Q: What is the target?

A: It is the catalytic subunit of molybdopterin synthase from Pseudomonadota, an enzyme of molybdenum cofactor biosynthesis. The site spans helices, strands and loops, with hydrophobic patches among charged side chains.

Q: Here is the target: MTAVDRIEVCETPLDVAAEYTALQGNSGDGACALFVGSVRDFNAGSDVCGLALEHYPGMTEKSLQRIINDARDRWSLGRVTIVHRVGPMQINDEIVFVGVTSPHRQAAFAACQYIMDRLKTEAPFWKREAVADKSGNPSERWVEARASDAAEMEKWSAG

And here is the starting minibinder: GMSREERYFEAVIKVTTILNRNPDKLSEEEMIKIIEKYLGEFVSPERLEELKRKMVASANMDVY

Predicted starting complex, target first:
């Protein structure tokens, strides 16, 4: 009961079942609302095969804590969890978990949506595409996609 | 009062928010001007150019 807020930004895959289980057990909280975001195929028809996320360490976590604090000012909430994955990910990998408990279902749903909306707009995550090389090698998908784009732009700028 | 570090934090959050709220409403040129306006005093010219590239590219992606 001493830790009611959980914020983690990590490069490891999310364990959604474990995060859900950790939210349970407070007898005063009859409601739990969850959101799980996964990497979708955001450039269908291109050679993009995945995503890499960078973030601003320290600032990211501070911004997430402020969002939770503001949610607690608006609604009666029990436990609140934000876990966000960074680093290289593939299409369909889970990227974000937000879980909120409350005595009241309306508060749980509203706070979960509020937290997600603010996280999507305010938290300093920076997305980079990963592209497949000509051989389709997955390990090369995460290397230098942005550098390749810069090299192509330099070619057009020069000529 | 706010320290320089706190002002930088607020500026990063402000720029991030502006760019992400209406990604289809801002041109890349407008995004660059916003980044320069709010972050230019806090970082070196080299870091500012890096932030422009990263933040503009990220604002154009919707991944979930």
């Amino acid at each position: 009961m001493t830790a009611v807020d959980r914020i983690e930004v990590c490069e490891t895959p999310l364990d959604v079942a474990a995060e859900y289980t950790a939210l349970q057990g407070n007898s005063g909280d009859g409601a739990c609302a969850l959101f799980v975001g996964s990497v979708r195929d955001f450039n269908a028809g291109s050679d993009v095969c995945g995503l890499a996320l960078e973030h601003y360490p320290g600032m990211t976590e501070k911004s997430l804590q402020r969002i939770i604090n503001d949610a607690r000012d608006r609604w009666s909430l029990g436990r609140v969890t934000i876990v966000h994955r960074v680093g290289p990910m593939q299409i369909n990998d889970e990227i974000v978990f937000v879980g909120v408990t409350s005595p009241h279902r309306q508060a749980a749903f509203a706070a979960c949506q509020y937290i997600m909306d603010r996280l999507k707009t305010e938290a300093p995550f920076w997305k980079r595409e990963a592209v497949a090389d000509k051989s389709g090698n997955p390990s090369e998908r995460w290397v230098e996609a942005r550098a390749s784009d810069a090299a192509e732009m330099e070619k057009w700028s020069a000529g | 009062g706010m320290s320089r570090e706190e002002r930088y934090f607020e500026a990063v959050i402000k720029v991030t928010t502006i760019l992400n709220r209406n990604p289809d409403k801002l041109s890349e040129e407008e995004m660059i001007k916003i980044i320069e306006k709010y972050l230019g005093e806090f970082v070196s010219p080299e870091r500012l150019e890096e932030l422009k590239r990263k933040m503009v590219a990220s604002a154009n992606m919707d991944v979930y």

How do they meet?

A: The binder's first helix lies across the target's M59, E122 and P124, its third helix covers the target's W126, and its tail reaches the target's strands. All structures and effects described here come from computation, not experiment.

Q: What does mutating the binder from E to I at position 10 do?

A: Predicted affinity falls sharply. E10, in the first helix, forms a salt bridge with the target's R66, whereas isoleucine finds no lasting partner. Losing that charge pair probably hurts, though hydrogen bonds elsewhere also disappear. The starting design remains the incumbent, the best so far and the basis for each new variant.

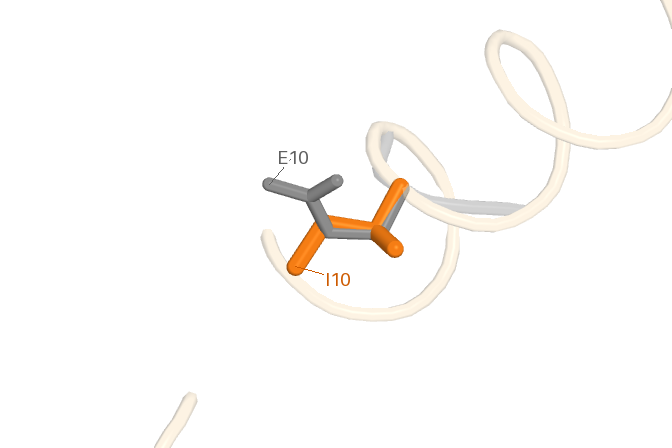
E to I at position 10, with the old side chain gray and the new one orange; target residues, otherwise blue, are too distant to appear. Here and below, any dashes link polar atoms that lie close in one sampled model; a bond that most other predictions lack is treated as absent in the text.

Q: And F to R at position 9?

A: The predicted effect is strongly negative. F9, also in the first helix, rests against the target's M59, K62, S63 and R66. The variant has no reliable modelled placement, so repulsion from K62 and R66 is only a plausible explanation.

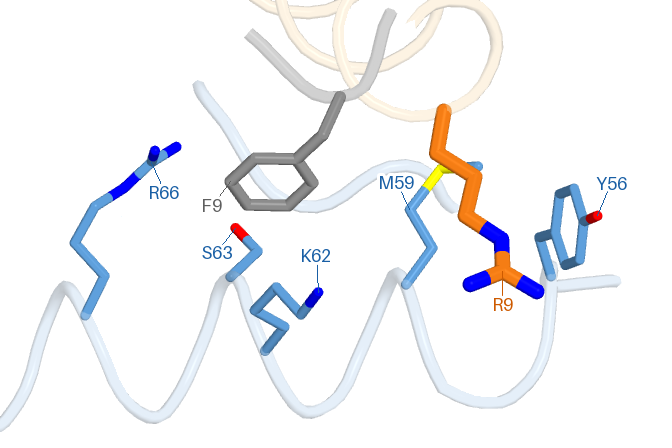
F to R at position 9, with the target's Y56, M59, K62, S63 and R66.

Q: What about V to W at position 12?

A: Computed binding goes down. This first-helix valine touches the target's M59 and P124, and tryptophan adds Y56 and W126. However, the binder's L51 loses the target's W126, and its S58 loses a hydrogen bond to the target's K127. The large ring may crowd the third helix.

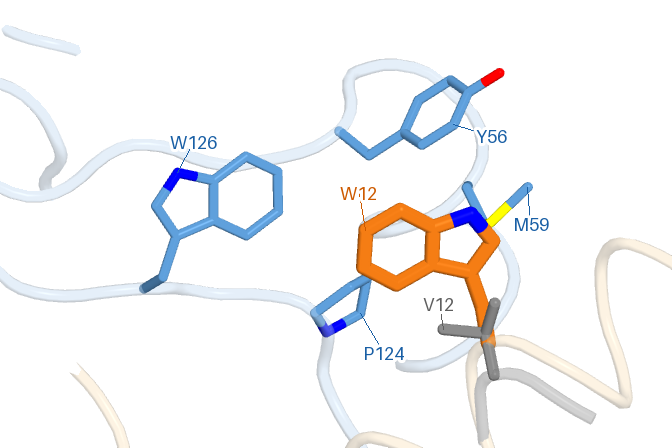
V to W at position 12, beside the target's Y56, M59, P124 and W126.

Q: How does T to Q at position 16 fare?

A: Predicted binding is reduced. T16, further along that helix, leans on the target's E122. Glutamine keeps this, reaches P124, and hydrogen-bonds to W126 and the A123 backbone. The binder's Y8 loses its hydrogen bond to the target's Y56, but the contacts do not clearly explain the decline.

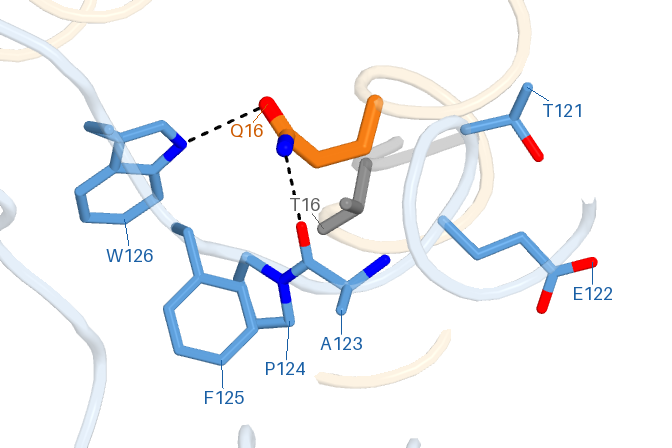
T to Q at position 16, with the target's T121 through W126.

Q: What happens with F to N at position 9?

A: It is predicted to destabilize the complex greatly. No dependable arrangement emerges, but small, polar asparagine presumably cannot replace the ring against the target's M59 and its neighbours.

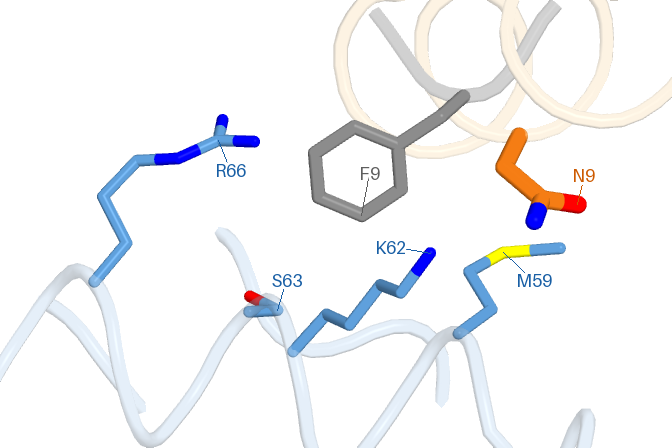
F to N at position 9, near the target's M59, K62, S63 and R66.

Q: And F to K at position 9?

A: Computed binding goes down steeply, and the binder's placement is uncertain. Lysine removes the aromatic surface and would bring positive charge near the target's K62 and R66, either of which could be costly.

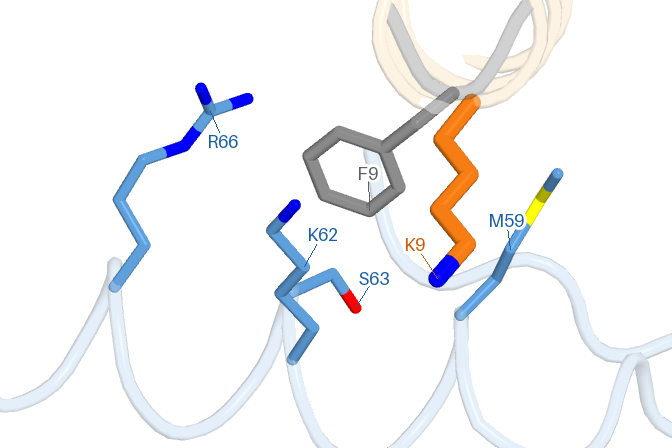
F to K at position 9, overlaid on the incumbent's pose, with the target's M59, K62, S63 and R66.

Q: In the tail, what does V to L at position 63 do?

A: Predicted affinity rises, and this variant becomes the incumbent. Like valine, leucine touches the target's F42 and L51 and makes a backbone hydrogen bond with R40, though it leaves K127. The binder's M61 trades the target's F42 for F125. The longer side chain may help the tail settle against this hydrophobic surface, although the contacts show no obvious net gain.

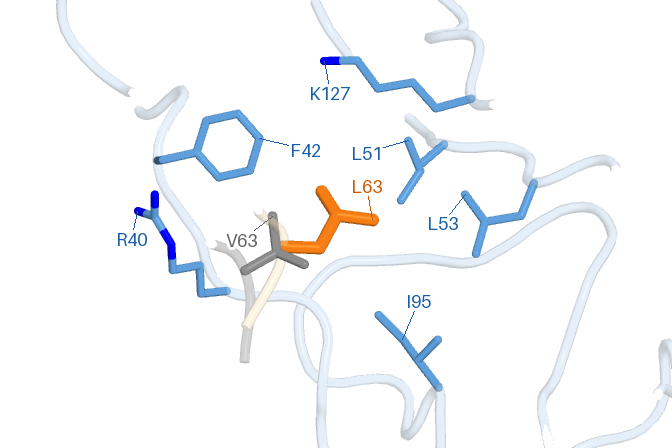
V to L at position 63, among the target's R40, F42, L51, L53, I95 and K127.

Q: What about N to D at position 20?

A: Predicted binding is greatly reduced. N20, in the first helix, hydrogen-bonds to the backbone of the target's K120 and T121. The variant cannot be placed with confidence, but aspartate lacks asparagine's donor group, so it likely suits backbone carbonyls poorly.

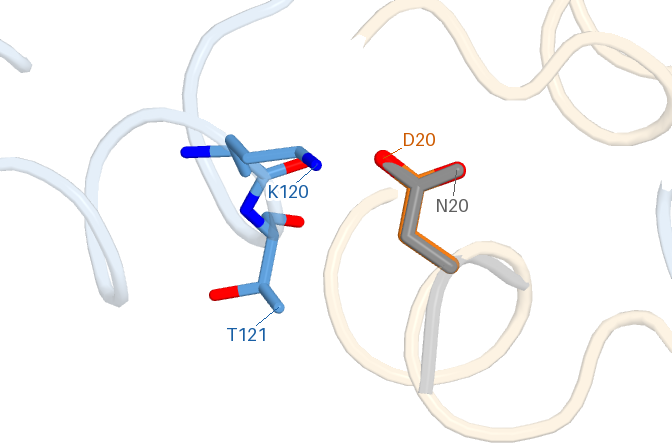
N to D at position 20, overlaid on the incumbent's pose, with the target's K120 and T121.

Q: And M to A at position 61?

A: This mutation has a large negative predicted effect. In the incumbent's tail, M61 nestles against the target's L53, F125 and K127. Alanine reaches only K127, and the binder's L63 loses the target's F42. Methionine's length seems to fill hydrophobic space that a methyl group leaves empty.

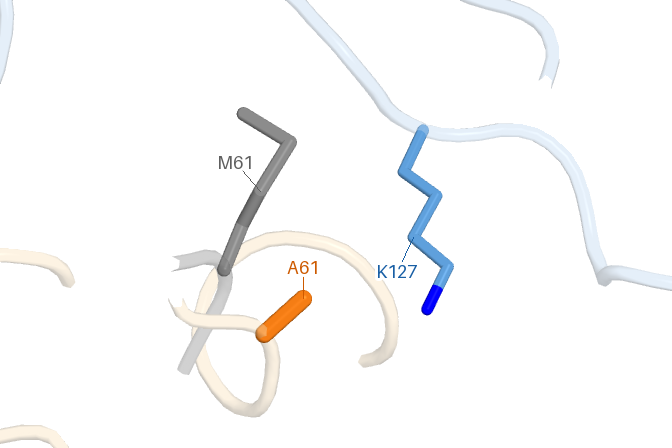
M to A at position 61, with the old binder overlaid on the new pose beside the target's K127.

Q: What follows from F to Q at position 9?

A: Predicted affinity falls. Of the ring's target partners, glutamine retains only M59. The binder shifts, its E10 gaining a salt bridge with the target's K62 while its Y8 and I13 lose their respective contacts with the target's M59 and E122. New polar contacts apparently do not repay the lost packing.

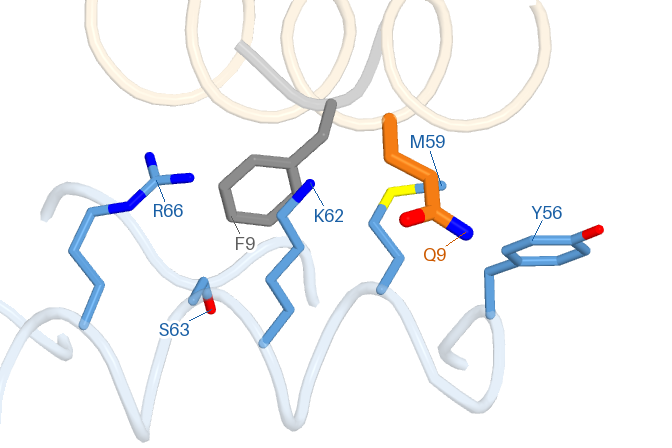
F to Q at position 9, with the target's Y56, M59, K62, S63 and R66.

Q: How about D to Q at position 62?

A: Predicted binding is essentially unchanged, so the incumbent keeps D62. That tail residue now only grazes the target's R40, F42 and K120, and glutamine merely brushes R40. Changes elsewhere may cancel: the binder's R53 gains a salt bridge with the target's E129, while its L63 loses the backbone bond to the target's R40.

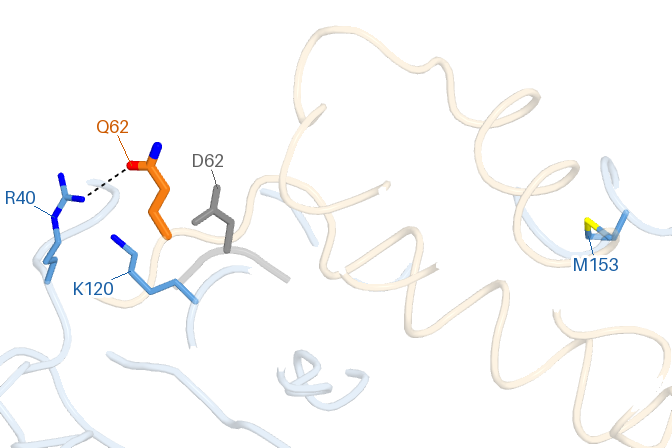
D to Q at position 62, near the target's R40, K120 and M153.

Q: And F to W at position 9?

A: Tryptophan is predicted to destabilize the complex. It keeps the target's M59 and K62 but exchanges S63 and R66 for Y56 and G58. The binder moves, and its Y8 stops packing against the target's Y56 and M59. Being aromatic seems insufficient when the ring is this large.

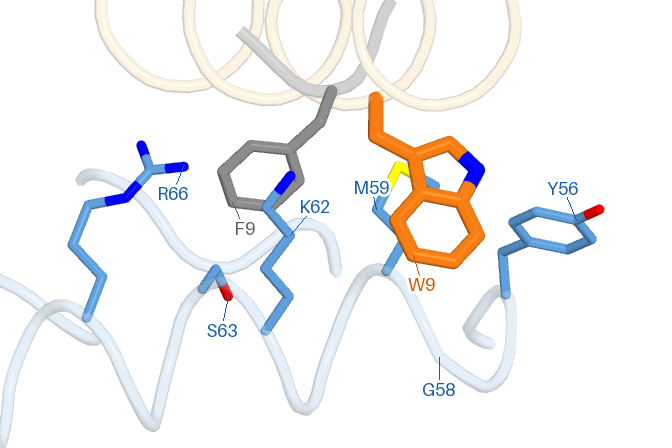
F to W at position 9, with the target's Y56, G58, M59, K62, S63 and R66.

Q: What does N to R at position 20 do?

A: Computed binding goes up, and R20 joins L63 in the incumbent. Asparagine bonds to the target's backbone at K120 and T121, whereas arginine bonds at K120, A123 and F125 while still resting on T121. Its long, donor-rich side chain probably suits these carbonyls, which also fits the aspartate result. The binder's Y64 gains a hydrogen bond to the target's H84, though its L63 lets go of the target's R40 and F42.

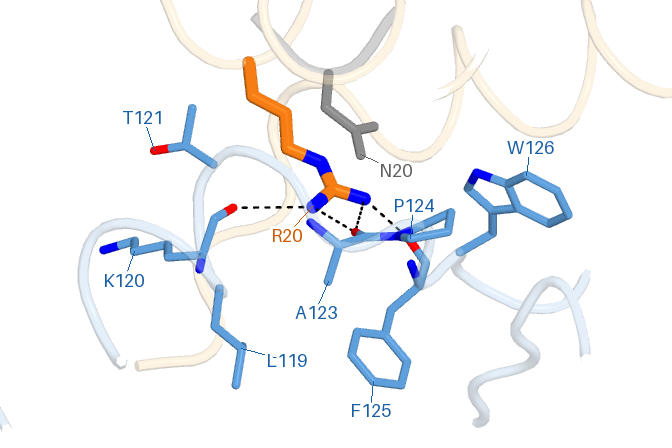
N to R at position 20, with the target's L119 through T121 and A123 through W126.

Q: On this incumbent, what does F to Q at position 9 give?

A: Predicted affinity falls a long way. F9 now also touches the target's W156, yet glutamine again holds only M59. The salt bridge from the binder's E10 to the target's K62 reappears, but the ring may now have more packing to lose.

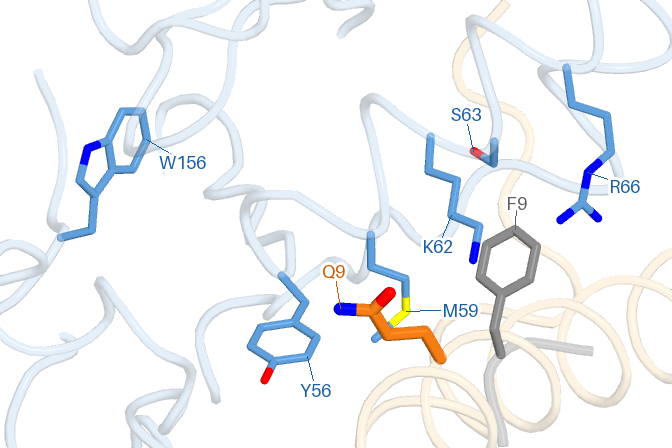
F to Q at position 9, with the target's Y56, M59, K62, S63, R66 and W156.

Q: And V to F at position 12?

A: Predicted binding is improved, and the incumbent takes on F12. Valine here touches only the target's M59, while phenylalanine adds Y56, P124 and W126. Tryptophan reaches the same partners, but with phenylalanine the binder's L51 keeps the target's W126 and gains Y56. The smaller ring may fill the space without crowding, although the two mutations sit in different backgrounds.

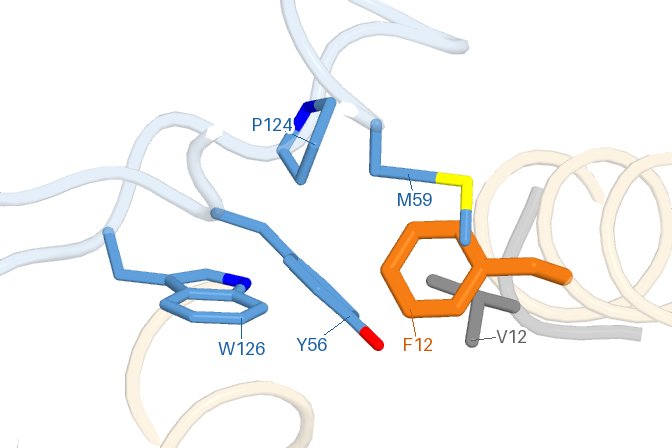
V to F at position 12, beside the target's Y56, M59, P124 and W126.

Q: What about S to Y at position 58?

A: The predicted effect is negative. S58, in the third helix, touches the target's W126 and hydrogen-bonds to the K127 backbone. Tyrosine instead bonds to the A123 backbone and lies against P124, F125 and W126. The binder shifts and its R20 loses bonds to the target's A123 and F125, suggesting that the two side chains compete for one stretch of backbone.

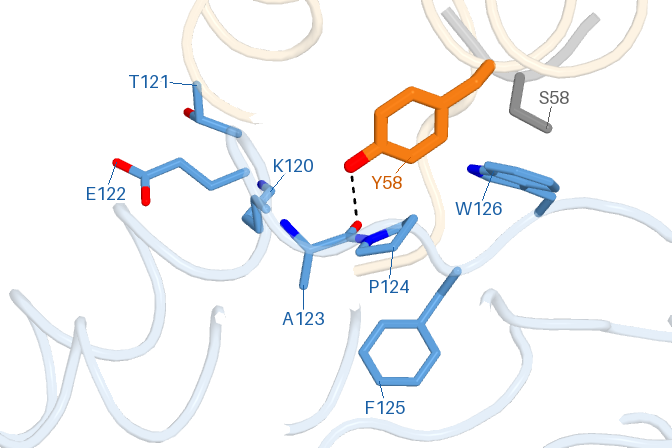
S to Y at position 58, with the target's K120 through W126.

Q: Which design is best overall?

A: It combines V to F at position 12, N to R at position 20 and V to L at position 63. Its predicted binding is greatly improved over the start, and its interface is modelled with confidence. Its sequence is: GMSREERYFEAFIKVTTILRRNPDKLSEEEMIKIIEKYLGEFVSPERLEELKRKMVASANMDLY

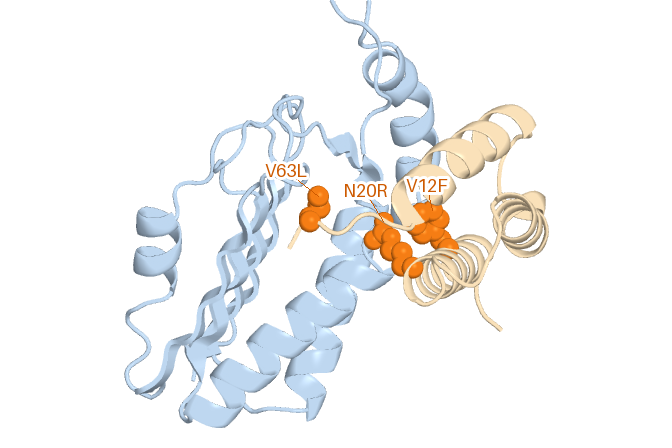
The whole final complex, with the target pale blue, the binder pale orange and the side chains that differ from the start as orange spheres.

Q: What does this target want from a binder?

A: In the first helix, the predictions favor phenylalanines at positions 9 and 12, around the target's M59. They also favor glutamate at 10, facing the target's R66, and a long hydrogen-bond donor, arginine, at 20, facing the target's backbone. In the third helix, the binder's L51 and M55 cover the target's W126, and small serine is preferred at 58. In the tail, the predictions favor hydrophobic methionine at 61 and leucine at 63, with the binder's Y64 lodged against the target's F35, I95 and V96. Position 62 accepts aspartate or glutamine.

The predictions argue against polar or positive residues at 9, tryptophan at 9 or 12, isoleucine at 10, glutamine at 16, aspartate at 20, tyrosine at 58 and alanine at 61. Added bulk seems to help mainly where it leaves room for its neighbours.